# Mutating a nanobody against a YdhG-like protein

The starting design is a nanobody (VHH) modelled against a YdhG-like domain-containing protein from Acidithiobacillus.

Target sequence: METAIMKSYPANFGQLAYNHDNKKRFLDESAKLLRAVAKAFPWMTGKVSKNPAGIAVGGAVYLHLEHPDKSRGILVTITHSACGGRSDGVLCYAQHRLPDIRGKLTRIPVSVPNRYLDISPEAITHAVQRMLTETVL

Starting nanobody: QVQLQESGGGLVQPGGSLRLSCAASGSSEPFDIMGWYRQPPGKQREWVATILLYGSTMYADSVKGRFAISRDNAKNTVYLQMNDLKPEDTAVYYCNAIDVDDDSWGQGTQVTVSS

Numbering runs sequentially along each chain, without an antibody scheme. The binder's CDR3 lies against the target's Lys7, Ser8 and the helix spanning Lys32 to Ala40. CDR2 covers another helix, from Glu122 to Gln129. CDR1 touches the target's Pro121 and Ala40, while framework Trp47 rests on its Pro42 and Trp43.

All structures here are predicted, and every outcome is computed from them rather than measured.

## Round 1: E29S and T57A

The binder's Glu29, in CDR1, has no steady contact, while Thr57, in CDR2, makes a backbone hydrogen bond to the target's Gln129. With both mutations, predicted affinity falls. The variant has no reliable pose, so the cause is unclear, and the starting design stays.

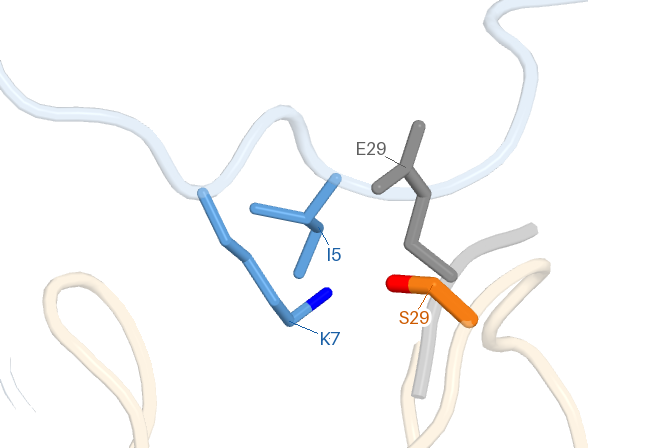
E29S near the target's Ile5 and Lys7, with the old side chain gray, the new one orange and target residues blue. These views use one predicted model apiece and draw its polar contacts as dashes; only those that persist from model to model count as bonds in the text.

## Round 2: L52Q

Leu52, in CDR2, lies against the target's Glu122, Thr125 and His126. L52Q is predicted to be strongly affinity-reducing and is dropped. No dependable pose emerges. Leucine probably covers the nonpolar parts of these side chains, a role that suits polar glutamine poorly.

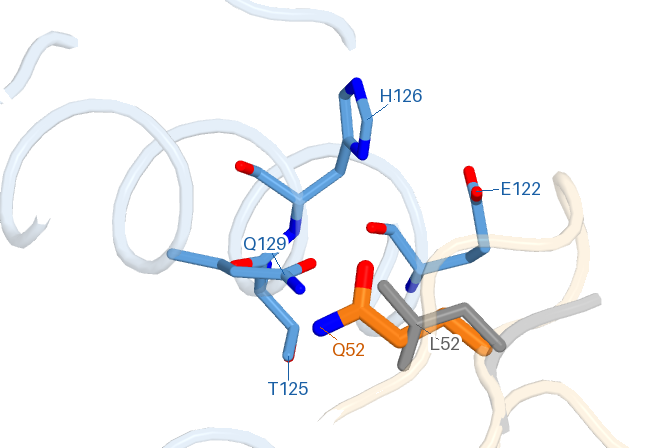
L52Q overlaid on the earlier pose, beside the target's Glu122, Thr125 and His126.

## Round 3: V100I

Val100, in CDR3, touches the target's Lys32, Leu33 and Pro121. V100I yields a binder predicted to grip more firmly, and it becomes the best design so far. Isoleucine keeps Lys32 and Leu33 and, in place of Pro121, reaches Lys7, Ser8 and Tyr9. Its extra carbon likely fills this space better.

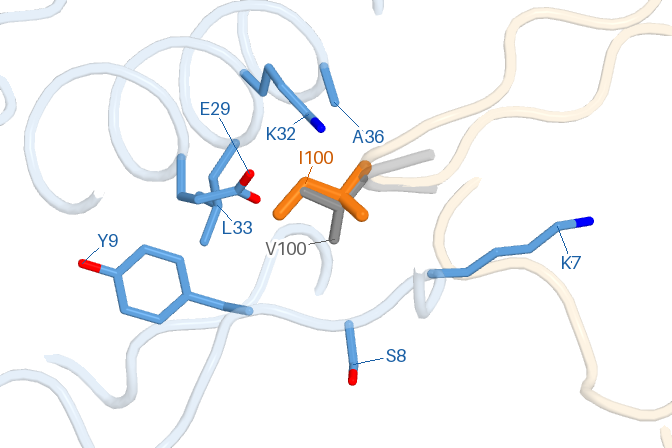
V100I among the target's Lys7, Ser8, Tyr9, Lys32 and Leu33.

## Round 4: Y54Q and S56G

In CDR2, Tyr54 rests on the target's Glu122, and Ser56 now hydrogen-bonds to His126 and Gln129. Modelled affinity drops sharply, and the pair is discarded. Gln54 keeps Glu122 and adds a backbone hydrogen bond, but Gly56 only grazes Gln129. Losing the serine hydroxyl, the aromatic ring or both may be responsible.

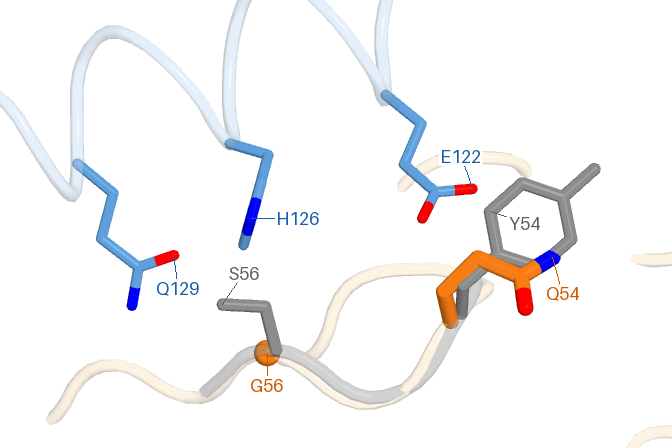
Y54Q and S56G with the target's Glu122, His126 and Gln129.

## Round 5: Y54K and M58R

Tyr54 contacts the target's Glu122, and Met58, also in CDR2, contacts Phe41 and Gln129. This pair is computed to be affinity-reducing and is set aside. Lys54 touches Glu122 without forming a salt bridge, Arg58 trades Phe41 for Trp43, and the binder's Thr57 loses its backbone bond. The added charges seem to find no partner.

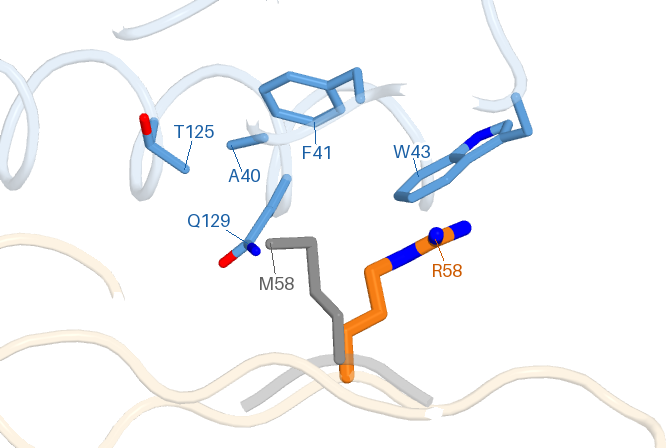
M58R near the target's Phe41, Trp43 and Gln129.

## Round 6: Y54L and D101N

Tyr54 again starts on the target's Glu122, while Asp101, in CDR3, forms a salt bridge with Lys32. The variant is expected to hold less firmly and is not kept. Leu54 still touches Glu122, and Asn101 hydrogen-bonds to Lys32 and the backbone of Met6 and Lys7. These neutral bonds may not repay the lost charge pair, though Leu54 could also contribute.

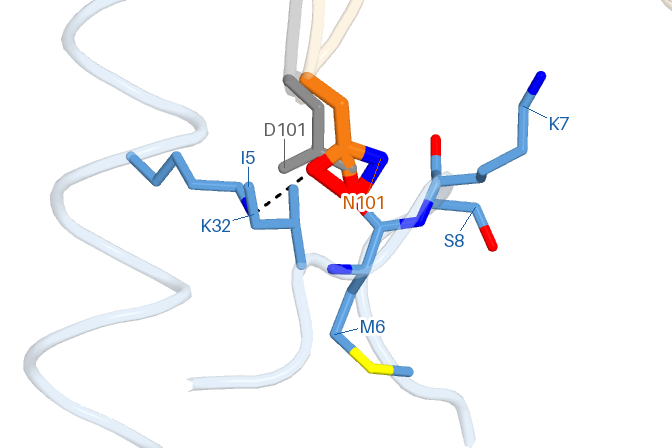
D101N beside the target's Met6, Lys7 and Lys32.

## Round 7: P30T

Pro30, in CDR1, has no lasting contact with the target. P30T lowers predicted affinity, so proline stays. Threonine makes no steady contact either, leaving the interface uninformative. Proline restricts the backbone, and removing it may loosen the loop with nothing gained in exchange.

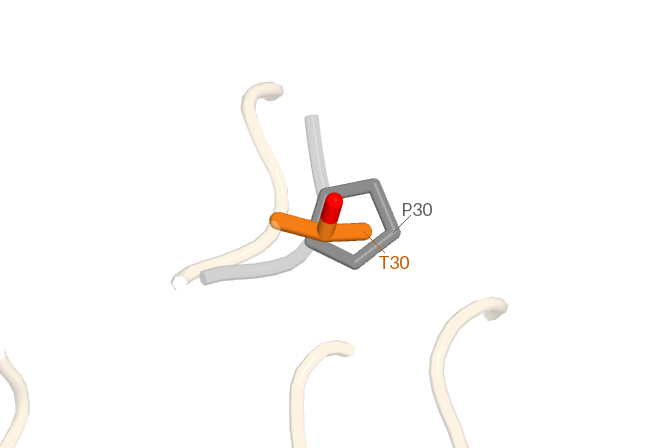
P30T, with no target residue close enough to draw.

## Round 8: S27T

Ser27, in CDR1, only brushes the target's Lys7. S27T is roughly affinity-neutral in the prediction and is not adopted. Threonine brushes Ala4 instead, so its added methyl group apparently finds little to do.

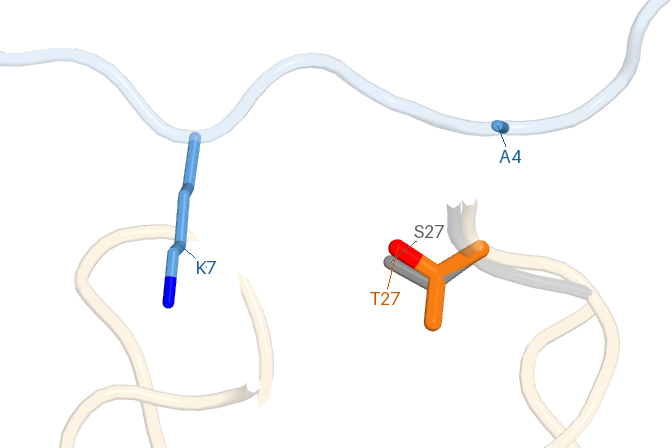
S27T near the target's Ala4 and Lys7.

## Round 9: F31Y and D103S

Phe31, in CDR1, grazes the target's Lys7, and Asp103, in CDR3, forms a salt bridge with Lys39. The modelled grip loosens, and both mutations are dropped. Tyr31 has no steady contact, and Ser103 hardly reaches Lys39. The missing salt bridge is a plausible cause, although neither mutation is tested alone.

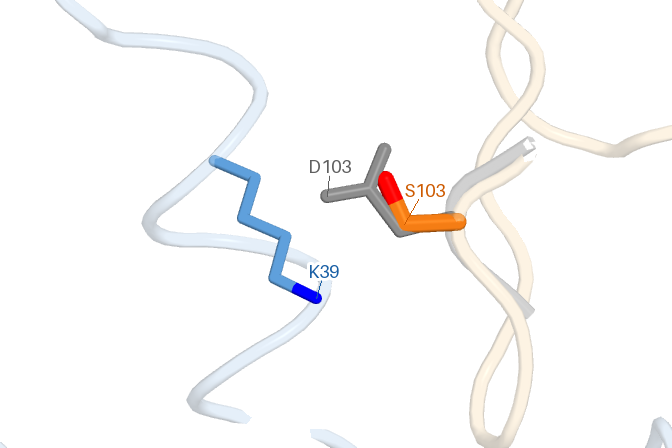
D103S beside the target's Lys39.

## Round 10: D32V

The binder's Asp32, in CDR1, sits against the target's Pro121. D32V causes a large loss of predicted affinity and is rejected. The variant cannot be placed with confidence. That modest contact hardly explains the loss, but branched, nonpolar valine may disturb the loop's shape or polar surroundings.

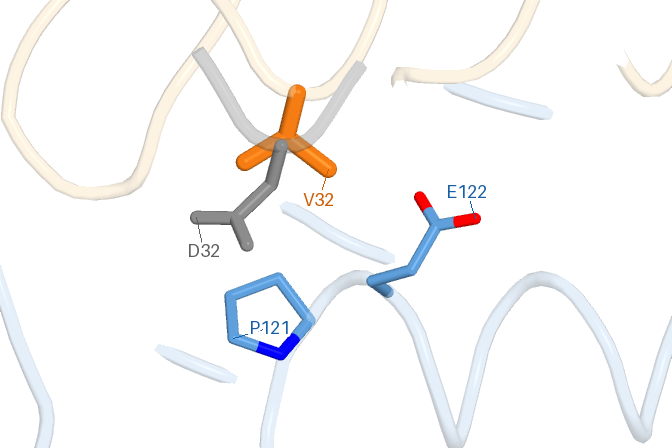
D32V near the target's Pro121 and Glu122.

## Round 11: I98R

Ile98, in CDR3, lies on the target's Ala36 and Lys39. I98R is computed to be strongly affinity-reducing, so isoleucine stays. There is no trustworthy pose to inspect. Arginine would plausibly crowd a nonpolar spot while bringing positive charge close to Lys39.

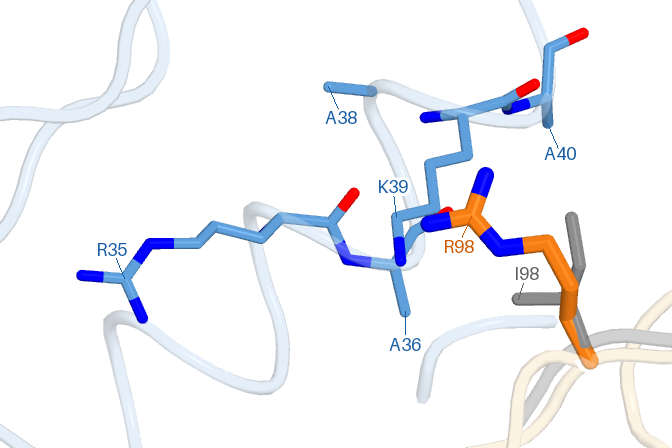
I98R overlaid on the earlier pose, near the target's Arg35, Ala36 and Lys39.

## Round 12: Y54S and T57A

Tyr54 leans on the target's Glu122, and Thr57 makes its backbone bond to Gln129. The predicted grip weakens, and the pair is left behind. Ser54 hydrogen-bonds to Glu122, but Ala57 scarcely meets Gln129. Alanine has the same backbone atoms as threonine, so the lost bond suggests that the loop shifts.

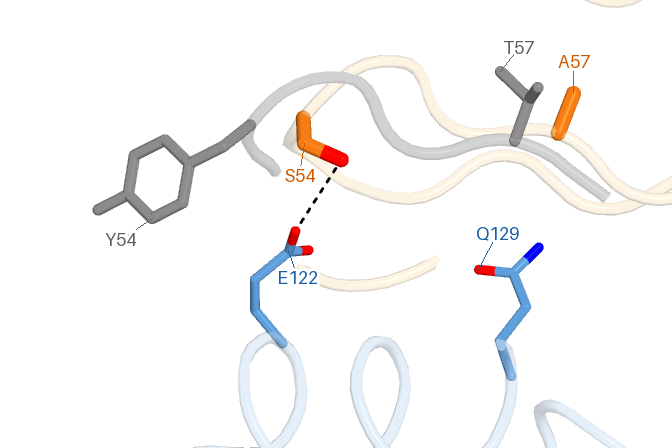
Y54S and T57A with the target's Glu122 and Gln129.

## Round 13: E29F and P30T

Neither Glu29 nor Pro30 in the binder holds a steady contact. Together the mutations raise predicted affinity, giving a new best design so far that also carries Ile100. Phe29 lies against the target's Ile5, Met6 and Lys7, and Thr30 pairs backbone to backbone with Ile5.

Since P30T alone fares worse, the gain appears to need Phe29. Its ring may hold the target's N-terminal segment where the backbones can meet.

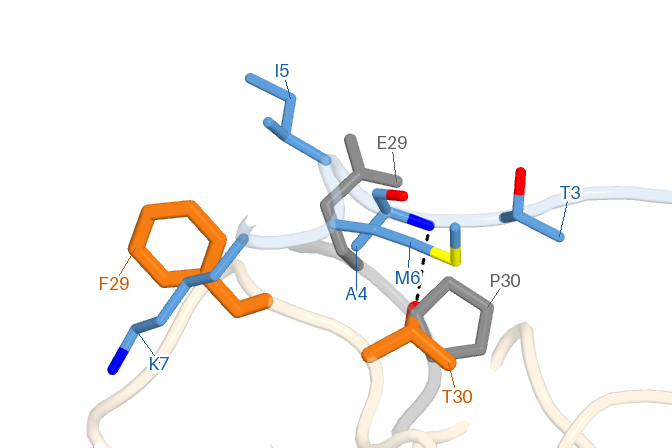
E29F and P30T along the target's Ile5, Met6 and Lys7.

## Round 14: T30I and D102Y

Thr30 pairs with the backbone of the target's Ile5, and Asp102, in CDR3, now forms a salt bridge with Lys7. The pair is predicted to be affinity-enhancing and is carried forward. Ile30 makes a backbone hydrogen bond to Lys7, and Tyr102 covers Ile5.

The binder's Asp32 now bridges to Lys7, and its Gly26 pairs with the backbone of the target's Thr3. The N-terminal segment seems better held, though the credit cannot be divided between the mutations.

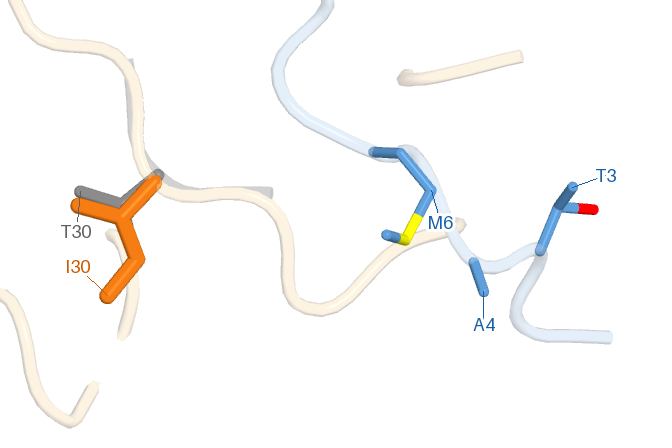
T30I near the target's Thr3, Ala4 and Met6.

## Round 15: S27T and Y102I

Ser27 now hydrogen-bonds to the backbone of the target's Thr3, and both it and Tyr102 touch Ile5. The variant is expected to grip about as firmly, so the best design so far stands. Thr27 loses the bond and only skims Ile5, while Ile102 keeps that contact. Position 102 may need nonpolar surface more than a ring.

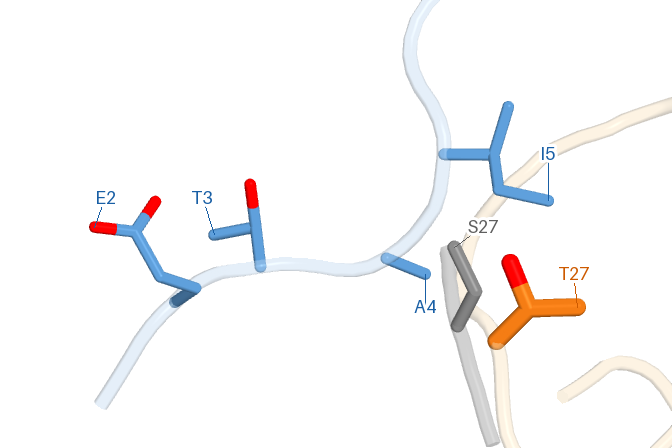
S27T beside the target's Thr3 and Ile5.

## Round 16: S27N and Y54W

Ser27 meets the target's Thr3 and Ile5, while Tyr54 meets Glu122. Computed affinity falls steeply, and neither mutation is kept. No convincing pose results. Both replacements are larger, so crowding is possible at either site.

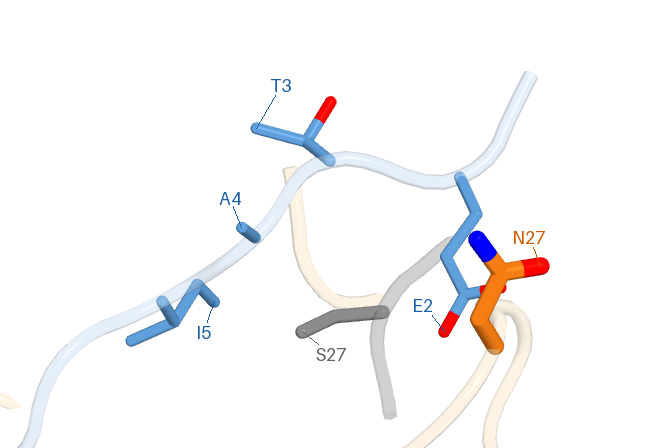
S27N overlaid on the earlier pose, near the target's Thr3 and Ile5.

## Round 17: S28D and I30T

Ser28, in CDR1, lightly touches the target's Glu2 and Thr3, and Ile30 makes its backbone bond to Lys7. The pair is predicted to be strongly affinity-reducing and is discarded. Thr30 keeps that bond, but Asp28 has no steady contact and the binder's Gly26 loses Thr3. Repulsion between Asp28 and Glu2 could be responsible, as could removing isoleucine.

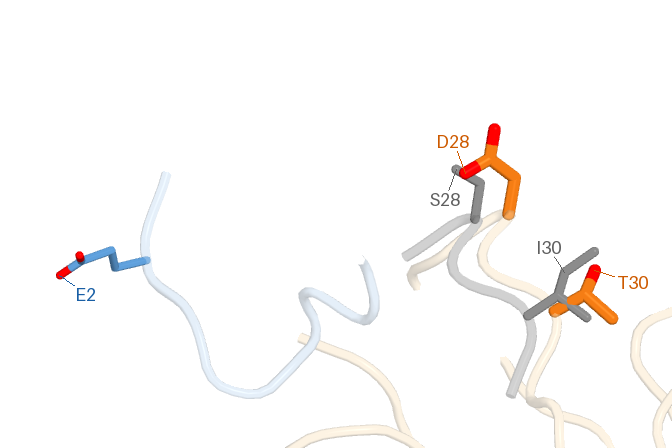
S28D and I30T with the target's Glu2.

## Round 18: S27K and I30R

Ser27 and Ile30 hold the target's N-terminal segment at Thr3, Ile5 and Lys7. This variant is modelled to grip far less firmly and is dropped. Its placement is too uncertain to read contacts, but long, positive side chains may fit poorly so near Ile5 and Lys7.

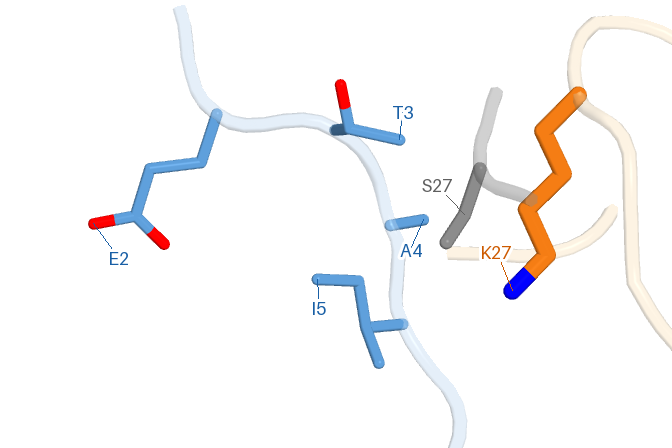
S27K near the target's Glu2, Thr3 and Ile5.

## The resulting design

The best design overall comes from round 14 and differs from the start by E29F, P30I, V100I and D102Y. It is predicted to bind far better, with a confidently modelled interface.

Final nanobody: QVQLQESGGGLVQPGGSLRLSCAASGSSFIFDIMGWYRQPPGKQREWVATILLYGSTMYADSVKGRFAISRDNAKNTVYLQMNDLKPEDTAVYYCNAIDIDYDSWGQGTQVTVSS

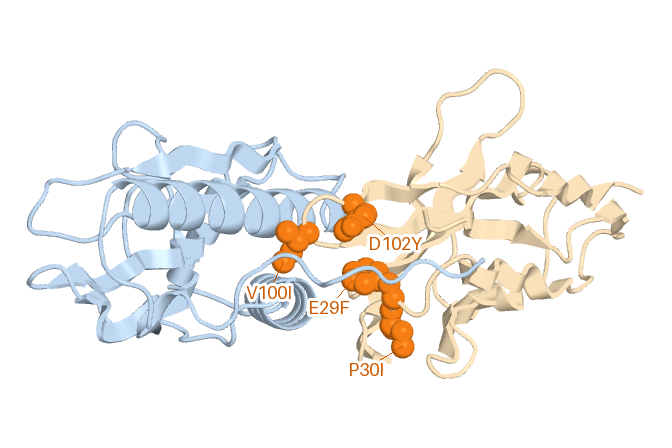
The final complex, with the target pale blue, the binder pale orange and side chains that differ from the start as orange spheres.

## What this target wants from a binder

The predictions favor a binder that holds the target's N-terminal segment, with Phe29 and a nonpolar surface at position 102 against Ile5, and backbone hydrogen bonds from Gly26 and Ile30. Small side chains seem safest at binder positions 27 and 28.

On the helices, they favor aliphatic side chains: Leu52 against the target's Thr125 and His126, Ile98 against Ala36 and Lys39, and Ile100 against Leu33 and nearby Tyr9. The binder's Asp32, Asp99, Asp101 and Asp103 complement the target's Lys7, Lys32 and Lys39.

The predictions also favor retaining Tyr54, Ser56, Thr57 and Met58 along the target's Glu122 to Gln129, although these are changed only in pairs. They argue against glutamine at 52, arginine at 98, valine at 32, and giving up a salt bridge without compensation.